Shaping an Antibody Interface on a Lipoyl-Binding Domain

A lysine at the tip of a hairpin, the residue that carries the cofactor in lipoyl domains, was the landmark of the site studied here. The target was a lipoyl-binding domain-containing protein from Enterobacteriaceae, and the binder was an antibody Fv. Every structure and binding effect described here was predicted by computation, not measured.

Target sequence: MAIEINVPDIGADEVEITEIPVKVGDKVEAEQSLITVEGDKASMEVPSPQAGIVKEIKVSVGDKTETGKLIMIFDSADGAAAAAPAQEEKRSRSCCCSSSGRGSERSERA

Starting antibody: VH: EVTLKESGPALVKPTQTLTLTCTFSGFSGSISKMAAGWIRQPPGKALEWLANIFRKDEKEYNPSLKNRLTISKDTSKNQVVLTMTNMDPVDTATYYCAREMAMSFRVWGQGTMVTVSS VL: DIQMTQSPSSLSASVGDRVTITCLASEDIRTSLAWYQQKPGKAPKLLIYAASYLRSGVPSRFSGSGSGTDYTLTISSLQPEDFATYYCQQYRDFPMTFGGGTKVEIK

Co-folded model of the target and the binder:
């Protein structure tokens, strides 16, 4: 499952990418710097909005970018998918229907 | 992870210059590529932005305090320093430093209260 | 300078209530807006950036919305730990400016 990572609003219109400190395959934490950009007034770090594993990097150093533009794709299968299904399954198991779901088909009888 | 702590005098007399130091810790390396800002809050009042320093040493100051503020980095000590000249009782406030990323303040120090009185 | 007008200045609410706080910018800030929570005697804590991006570790009952000049922080079901003062901050232009704050108190 792929998660698109876009530039959040950074207080500038158009900026140039000057560094990309992560690589495809890296495990990234929330708030970790994904790219460094430079605008008129300042060089800024763009933090990751979430944890994940970098699946693709859609930009290169020297590219121009702006708010809302796609920069990376994360793989949700490692962190988010594993946590989400495990959490959902734990909740399902604590539901009363987990062990007796077969009994409900009897209404047709059989 | 990254933590910040403000230090400086608790009491300053009118007309004196205030020097505040923000010490970064909890990581390995240097603050040379980090950005930071200073924000103050008078007792019972709203937050007021003072200054930012960015990774290439670019600086921005609140123009309402023009010519009173100087911000700098001391990368050998992992410190960000703010000086504010000609202090007045209206400058009494808690002063915070904060790590800035993408123009928002992500990690804050605990703040240091500065009282300006004769 | 961009002025941020935050309303209400205070409100009283009960646990479980839906709370809405508004910030109006004096000009278009194009979602360059952050929301902070501050408890008495503590430093502010960033909740939301870019108007609607929830910071990692912030409860999902917090949400931000808005565009142009009008922005809203919503707490969908108020919890005891949410009684605090909330500030918006625009970062579209220097000087960066904060709203006047909204104190959320127990009813």

Numbering ran sequentially along each chain; antibody residues are marked heavy or light, and unmarked residues belong to the target. The lysine, K41, lay between strands bearing E38 and S43 to P47, which faced the heavy chain along with E19. The light chain covered the acidic loop from P8 to D13, and both chains reached E31. Each step made substitutions in the template, the best design up to that point, and was judged against it.

Step 1 paired light S52D with light Y53N in CDR-L2 and gave a predicted gain. The tyrosine had rested against P8, whereas the asparagine made no lasting contact, and light position 52 made none in either form. The contacts did not explain the improvement. Both substitutions entered the template.

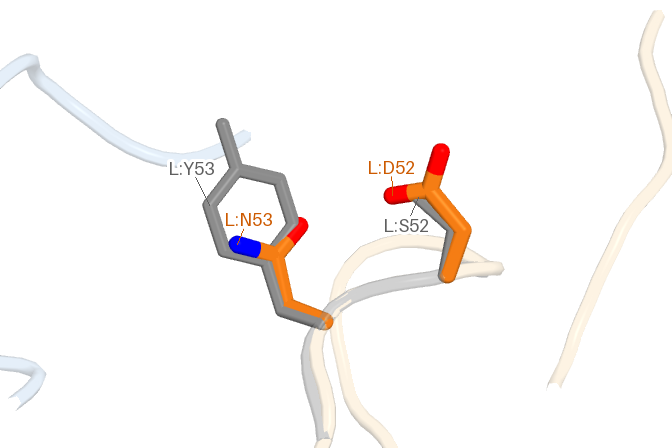
Light S52D and Y53N, with old side chains gray and new ones orange; target residues, blue in the close-ups, were too distant to draw here. In every panel, a dashed line is a polar contact in that particular model; only those that persist from model to model count as bonds in the text.

Step 2, heavy R99H with light S32H and R92M, was predicted to be very harmful. Heavy R99 in CDR-H3 and light R92 in CDR-L3 had formed salt bridges with E45 and D13, respectively, and light S32 in CDR-L1 had hydrogen-bonded to D9. The variant could not be placed reliably, perhaps because it gave up positive charges facing an acidic surface.

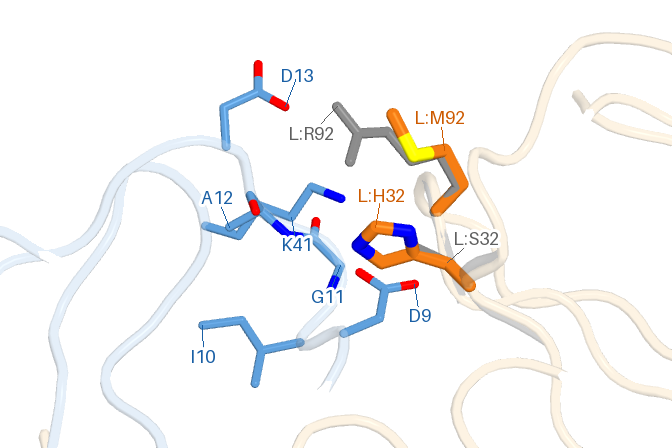
Light S32H and R92M beside target D9 to D13 and K41.

In step 3, heavy R55K in CDR-H2 and light Y91H in CDR-L3 were predicted to be harmless, though they were not adopted. Lysine preserved the arginine's salt bridge to E19 and hydrogen bond to T36. Histidine only grazed D9, I10 and G11, where tyrosine had packed and bonded to the D9 backbone. The antibody shifted, losing a light S32 bond to D9 but bringing heavy R106 against P47, possibly in compensation.

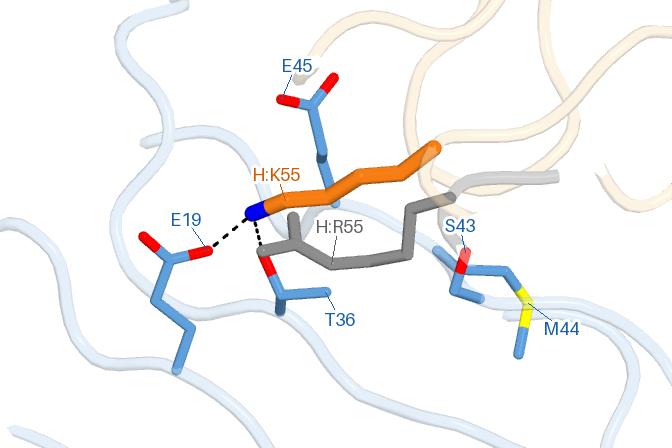
Heavy R55K among target E19, T36 and S43 to E45.

Step 4 combined heavy K56N and R99D with light Y91M, at a large predicted loss. The original residues had paired with E38, paired with E45 and lain along D9 to G11, respectively. No dependable binding arrangement emerged. An aspartate facing E45 was a plausible source of repulsion, although its effect was not isolated.

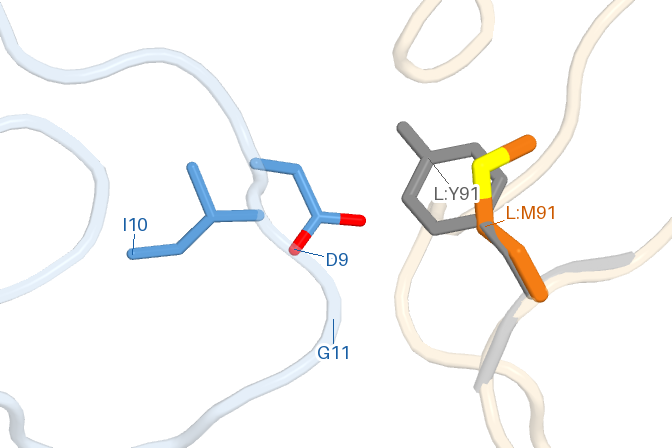
Light Y91M beside target D9, I10 and G11.

Heavy M103K, alone in step 5, was predicted to be strongly harmful. This CDR-H3 methionine had packed against M44. Lysine still did so and added a hydrogen bond to the G11 backbone, while heavy K56 lost its packing on S43 and heavy R106 met P47. The new bond probably could not repay the cost of placing a charge beside a nonpolar side chain.

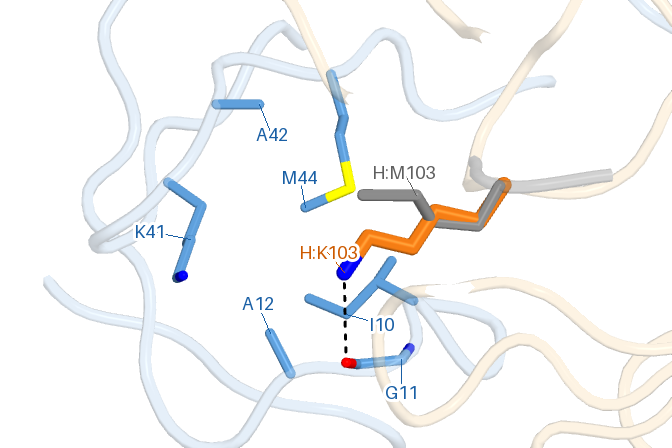
Heavy M103K near target I10, G11 and M44.

Step 6 tested light R30K in CDR-L1, with a neutral predicted effect. The salt bridge to D13 gave way to marginal contact with D9 and D13, suggesting that this ion pair contributed little. The template stayed unchanged.

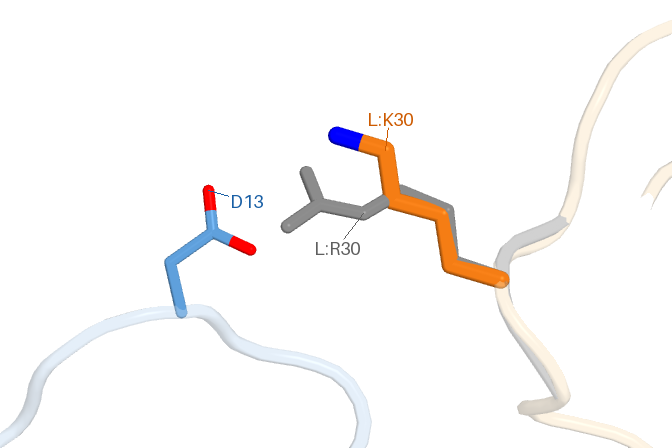
Light R30K beside target D13.

Step 7 joined light R30K to light S32G and Y91E and brought a predicted loss. This time the lysine reached D13, but glycine kept only the backbone bond to D9, and glutamate surrendered the tyrosine's packing and hydrogen bond. Heavy K56 also lost packing against E38 and S43. A looser hold on the acidic loop, with added negative charge nearby, may have been responsible.

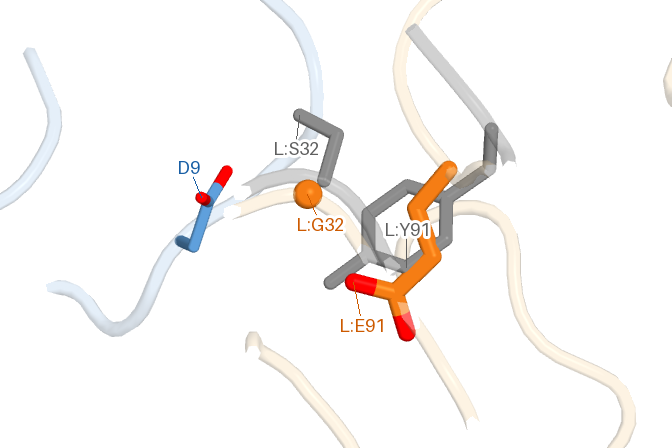
Light Y91E and S32G near target D9.

Heavy M101K with light S32L and F94D produced a large predicted loss in step 8. Heavy M101 in CDR-H3 had nestled against S33, E45 and P47, light S32 had bonded to D9, and light F94 in CDR-L3 had leaned on K41. With hydrophobic residues made charged and a small polar one made bulky, the complex could not be modelled with confidence, and no single cause could be assigned.

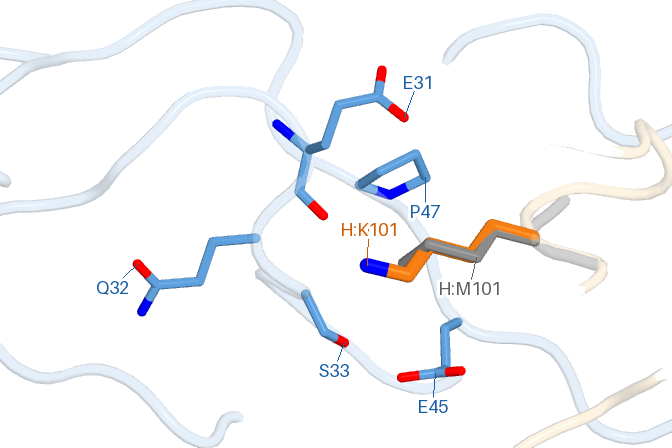
Heavy M101K near target S33, E45 and P47.

Step 9 introduced heavy R106H with light R30G and D93Y, a combination predicted to be helpful. In CDR-H3, histidine replaced a salt bridge to E31 with a hydrogen bond and packing against the same residue. Light G30 abandoned the D13 bridge, and light Y93 in CDR-L3 lost the aspartate's faint contact with K41. Their neighbours engaged more closely, however, with light T31 settling against D9 and light R92 bonding to the G11 backbone. Closer fit may have outweighed the lost ion pairs. All three substitutions were carried forward.

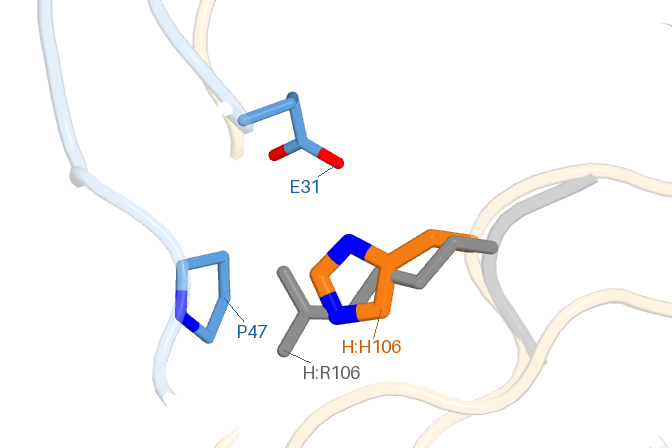
Heavy R106H beside target E31 and P47.

For light S56W in step 10, the prediction was a large loss. This CDR-L2 serine had only skimmed A30 and P49. Tryptophan pressed against A30, Q50 and A83, and the antibody moved, suggesting that bulk at this edge disturbed the wider fit.

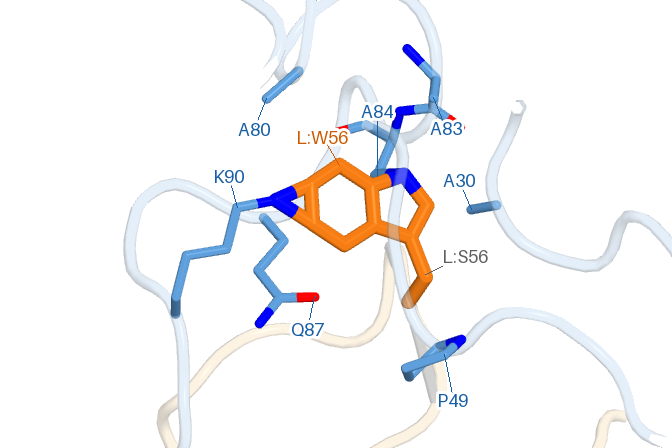
Light S56W near target A30, P49 and A83.

Step 11, heavy K56E with heavy M101H, was predicted to be severely harmful. Heavy K56 in CDR-H2 had held E38 through a salt bridge and S43 through a backbone hydrogen bond, while heavy M101 had covered S33, E45 and P47. The variant found no convincing placement. Charge reversal beside E38 and a rigid polar ring in place of methionine could both have contributed.

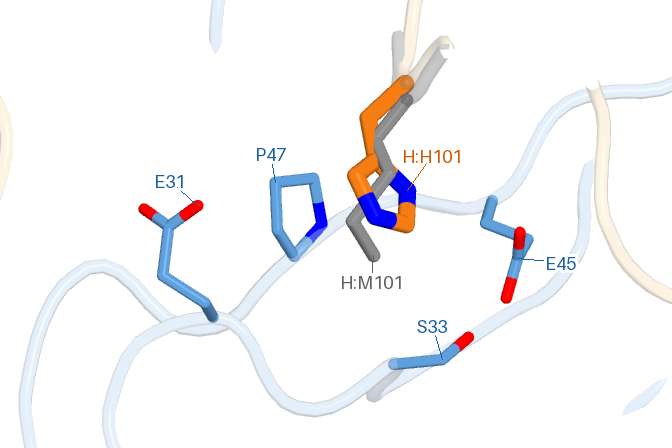
Heavy M101H among target E31, S33, E45 and P47.

In step 12, heavy H106K alone caused a large predicted loss. The histidine's hydrogen bond and packing with E31 dwindled to glancing contact with E31 and P47, the antibody shifted, and heavy K56 lost its backbone bond to S43. Fit against E31 apparently mattered more than simply offering it a positive charge.

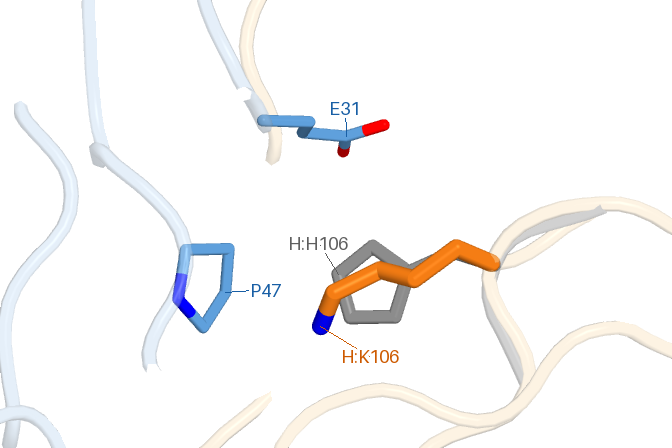
Heavy H106K beside target E31 and P47.

In step 13, heavy R55L alone yielded a predicted gain. Leucine gave up the E19 salt bridge but extended the packing from T36 and S43 to M44 and E45, and its main chain hydrogen-bonded to that of S43. Heavy E58 also closed onto S43, although light T31 lost its packing against D9. A shorter, nonpolar side chain seemed to let CDR-H2 settle along the strand. This variant became the template.

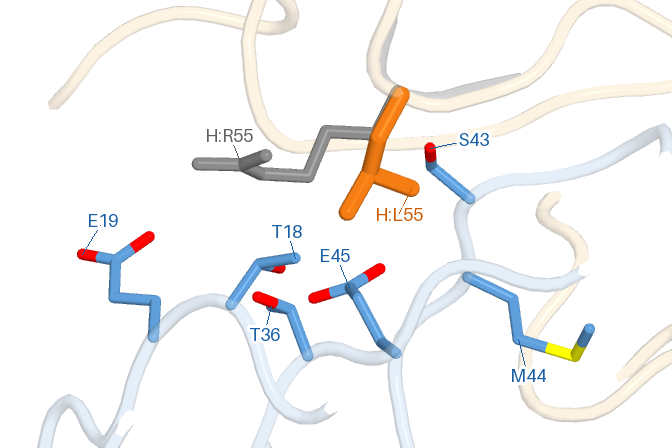
Heavy R55L among target E19, T36 and S43 to E45.

Step 14 coupled heavy L55Q with light A50V in CDR-L2 and was predicted to be very harmful. Glutamine hydrogen-bonded to T36 but lost contact with M44 and E45, along with the main-chain bond to S43. Valine touched P8 as well as D9, while light Y49 in the framework lost P8 and heavy K56 lost its packing on E38. Either poorer strand contact or crowding near P8 could have explained the result.

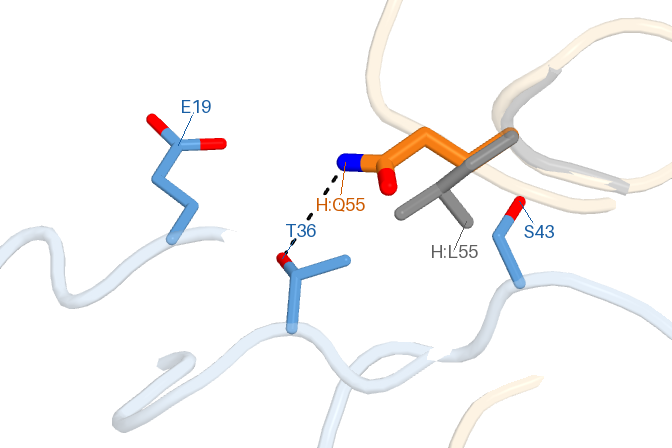
Heavy L55Q near target E19, T36 and S43.

Heavy H106R with light T31E and D52Y, in step 15, led to a large predicted loss. Arginine restored the E31 salt bridge at the expense of the histidine's packing. In CDR-L1, glutamate forfeited the threonine's hydrogen bond to D9 and placed a like charge nearby, which was probably unfavourable. Light position 52 remained without stable contact, and light Y91 slipped off I10.

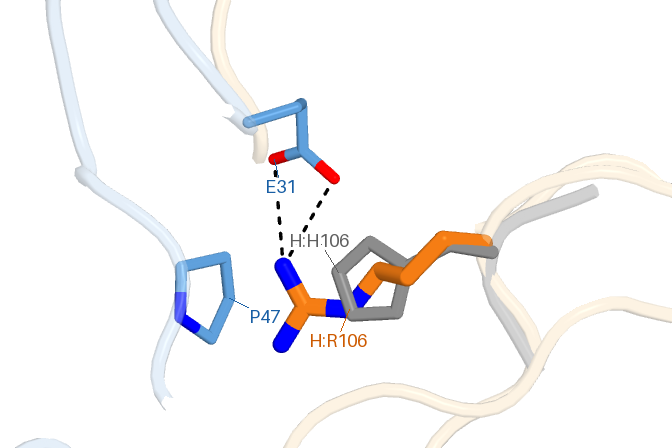
Heavy H106R beside target E31 and P47.

Step 16, comprising heavy E100M and H106G with light D52S, was predicted to be highly harmful. None of the new residues engaged the target consistently. Heavy E100 in CDR-H3 had only brushed M44 and E45, so losing the histidine's hold on E31 was a likelier cause, though an unproven one. Heavy M101 also parted from S33.

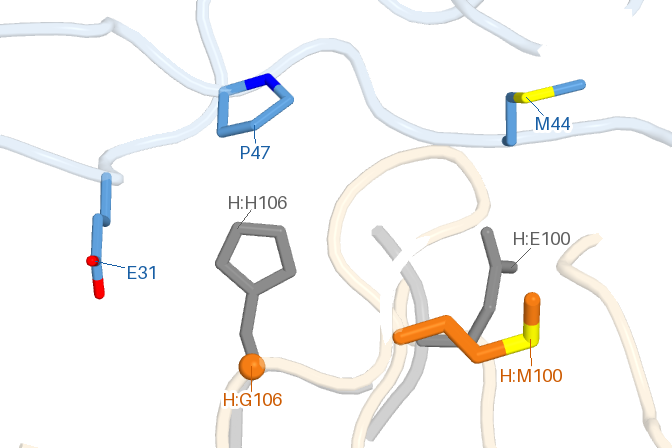
Heavy H106G and E100M near target E31, M44 and P47.

With heavy F54M and A102H, step 17 gave a large predicted loss. Methionine in CDR-H2 retained the phenylalanine's contact with A42. Histidine in CDR-H3 kept the main-chain bond to E45, added one to the D9 backbone and reached I10 and P47. Meanwhile, heavy L55 lost its T36 contact and S43 bond, and heavy K56 its packing on E38. The larger residue may have wedged CDR-H2 away from the strands.

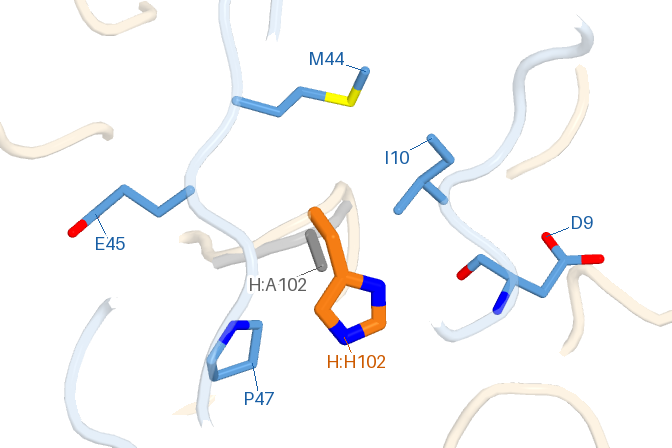
Heavy A102H among target D9, I10, M44, E45 and P47.

The best design was therefore that of step 13, carrying heavy R55L and R106H with light R30G, S52D, Y53N and D93Y. It represented a large predicted gain over the starting antibody, and its interface was modelled with confidence.

Final antibody: VH: EVTLKESGPALVKPTQTLTLTCTFSGFSGSISKMAAGWIRQPPGKALEWLANIFLKDEKEYNPSLKNRLTISKDTSKNQVVLTMTNMDPVDTATYYCAREMAMSFHVWGQGTMVTVSS VL: DIQMTQSPSSLSASVGDRVTITCLASEDIGTSLAWYQQKPGKAPKLLIYAADNLRSGVPSRFSGSGSGTDYTLTISSLQPEDFATYYCQQYRYFPMTFGGGTKVEIK

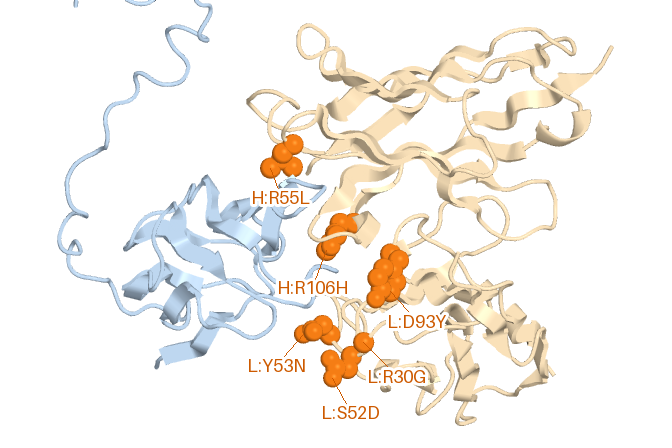
The final complex, with the target pale blue, the antibody pale orange and side chains differing from the start shown as orange spheres.

Overall, the predictions favoured close, largely nonpolar packing along S43 to P47, with leucine at heavy 55, methionines at heavy 101 and 103, and a small residue at heavy 102, supported by main-chain hydrogen bonds. Around this core, the preferred design kept heavy K33, K56 and R99 opposite E19, E38 and E45, and light R55 and R92 opposite E31 and D13, although none was tested alone. Histidine was favoured at heavy 106, and the D9 loop was held by small hydroxyl side chains at light 31 and 32 and an aromatic ring at light 91. The predictions argued against acids facing the target's acids, charges in the methionine positions, and bulk at light 56 or, less certainly, heavy 102. Salt bridges from heavy 55 and light 30 appeared dispensable, and extra contacts brought no predicted benefit when the rest of the interface loosened.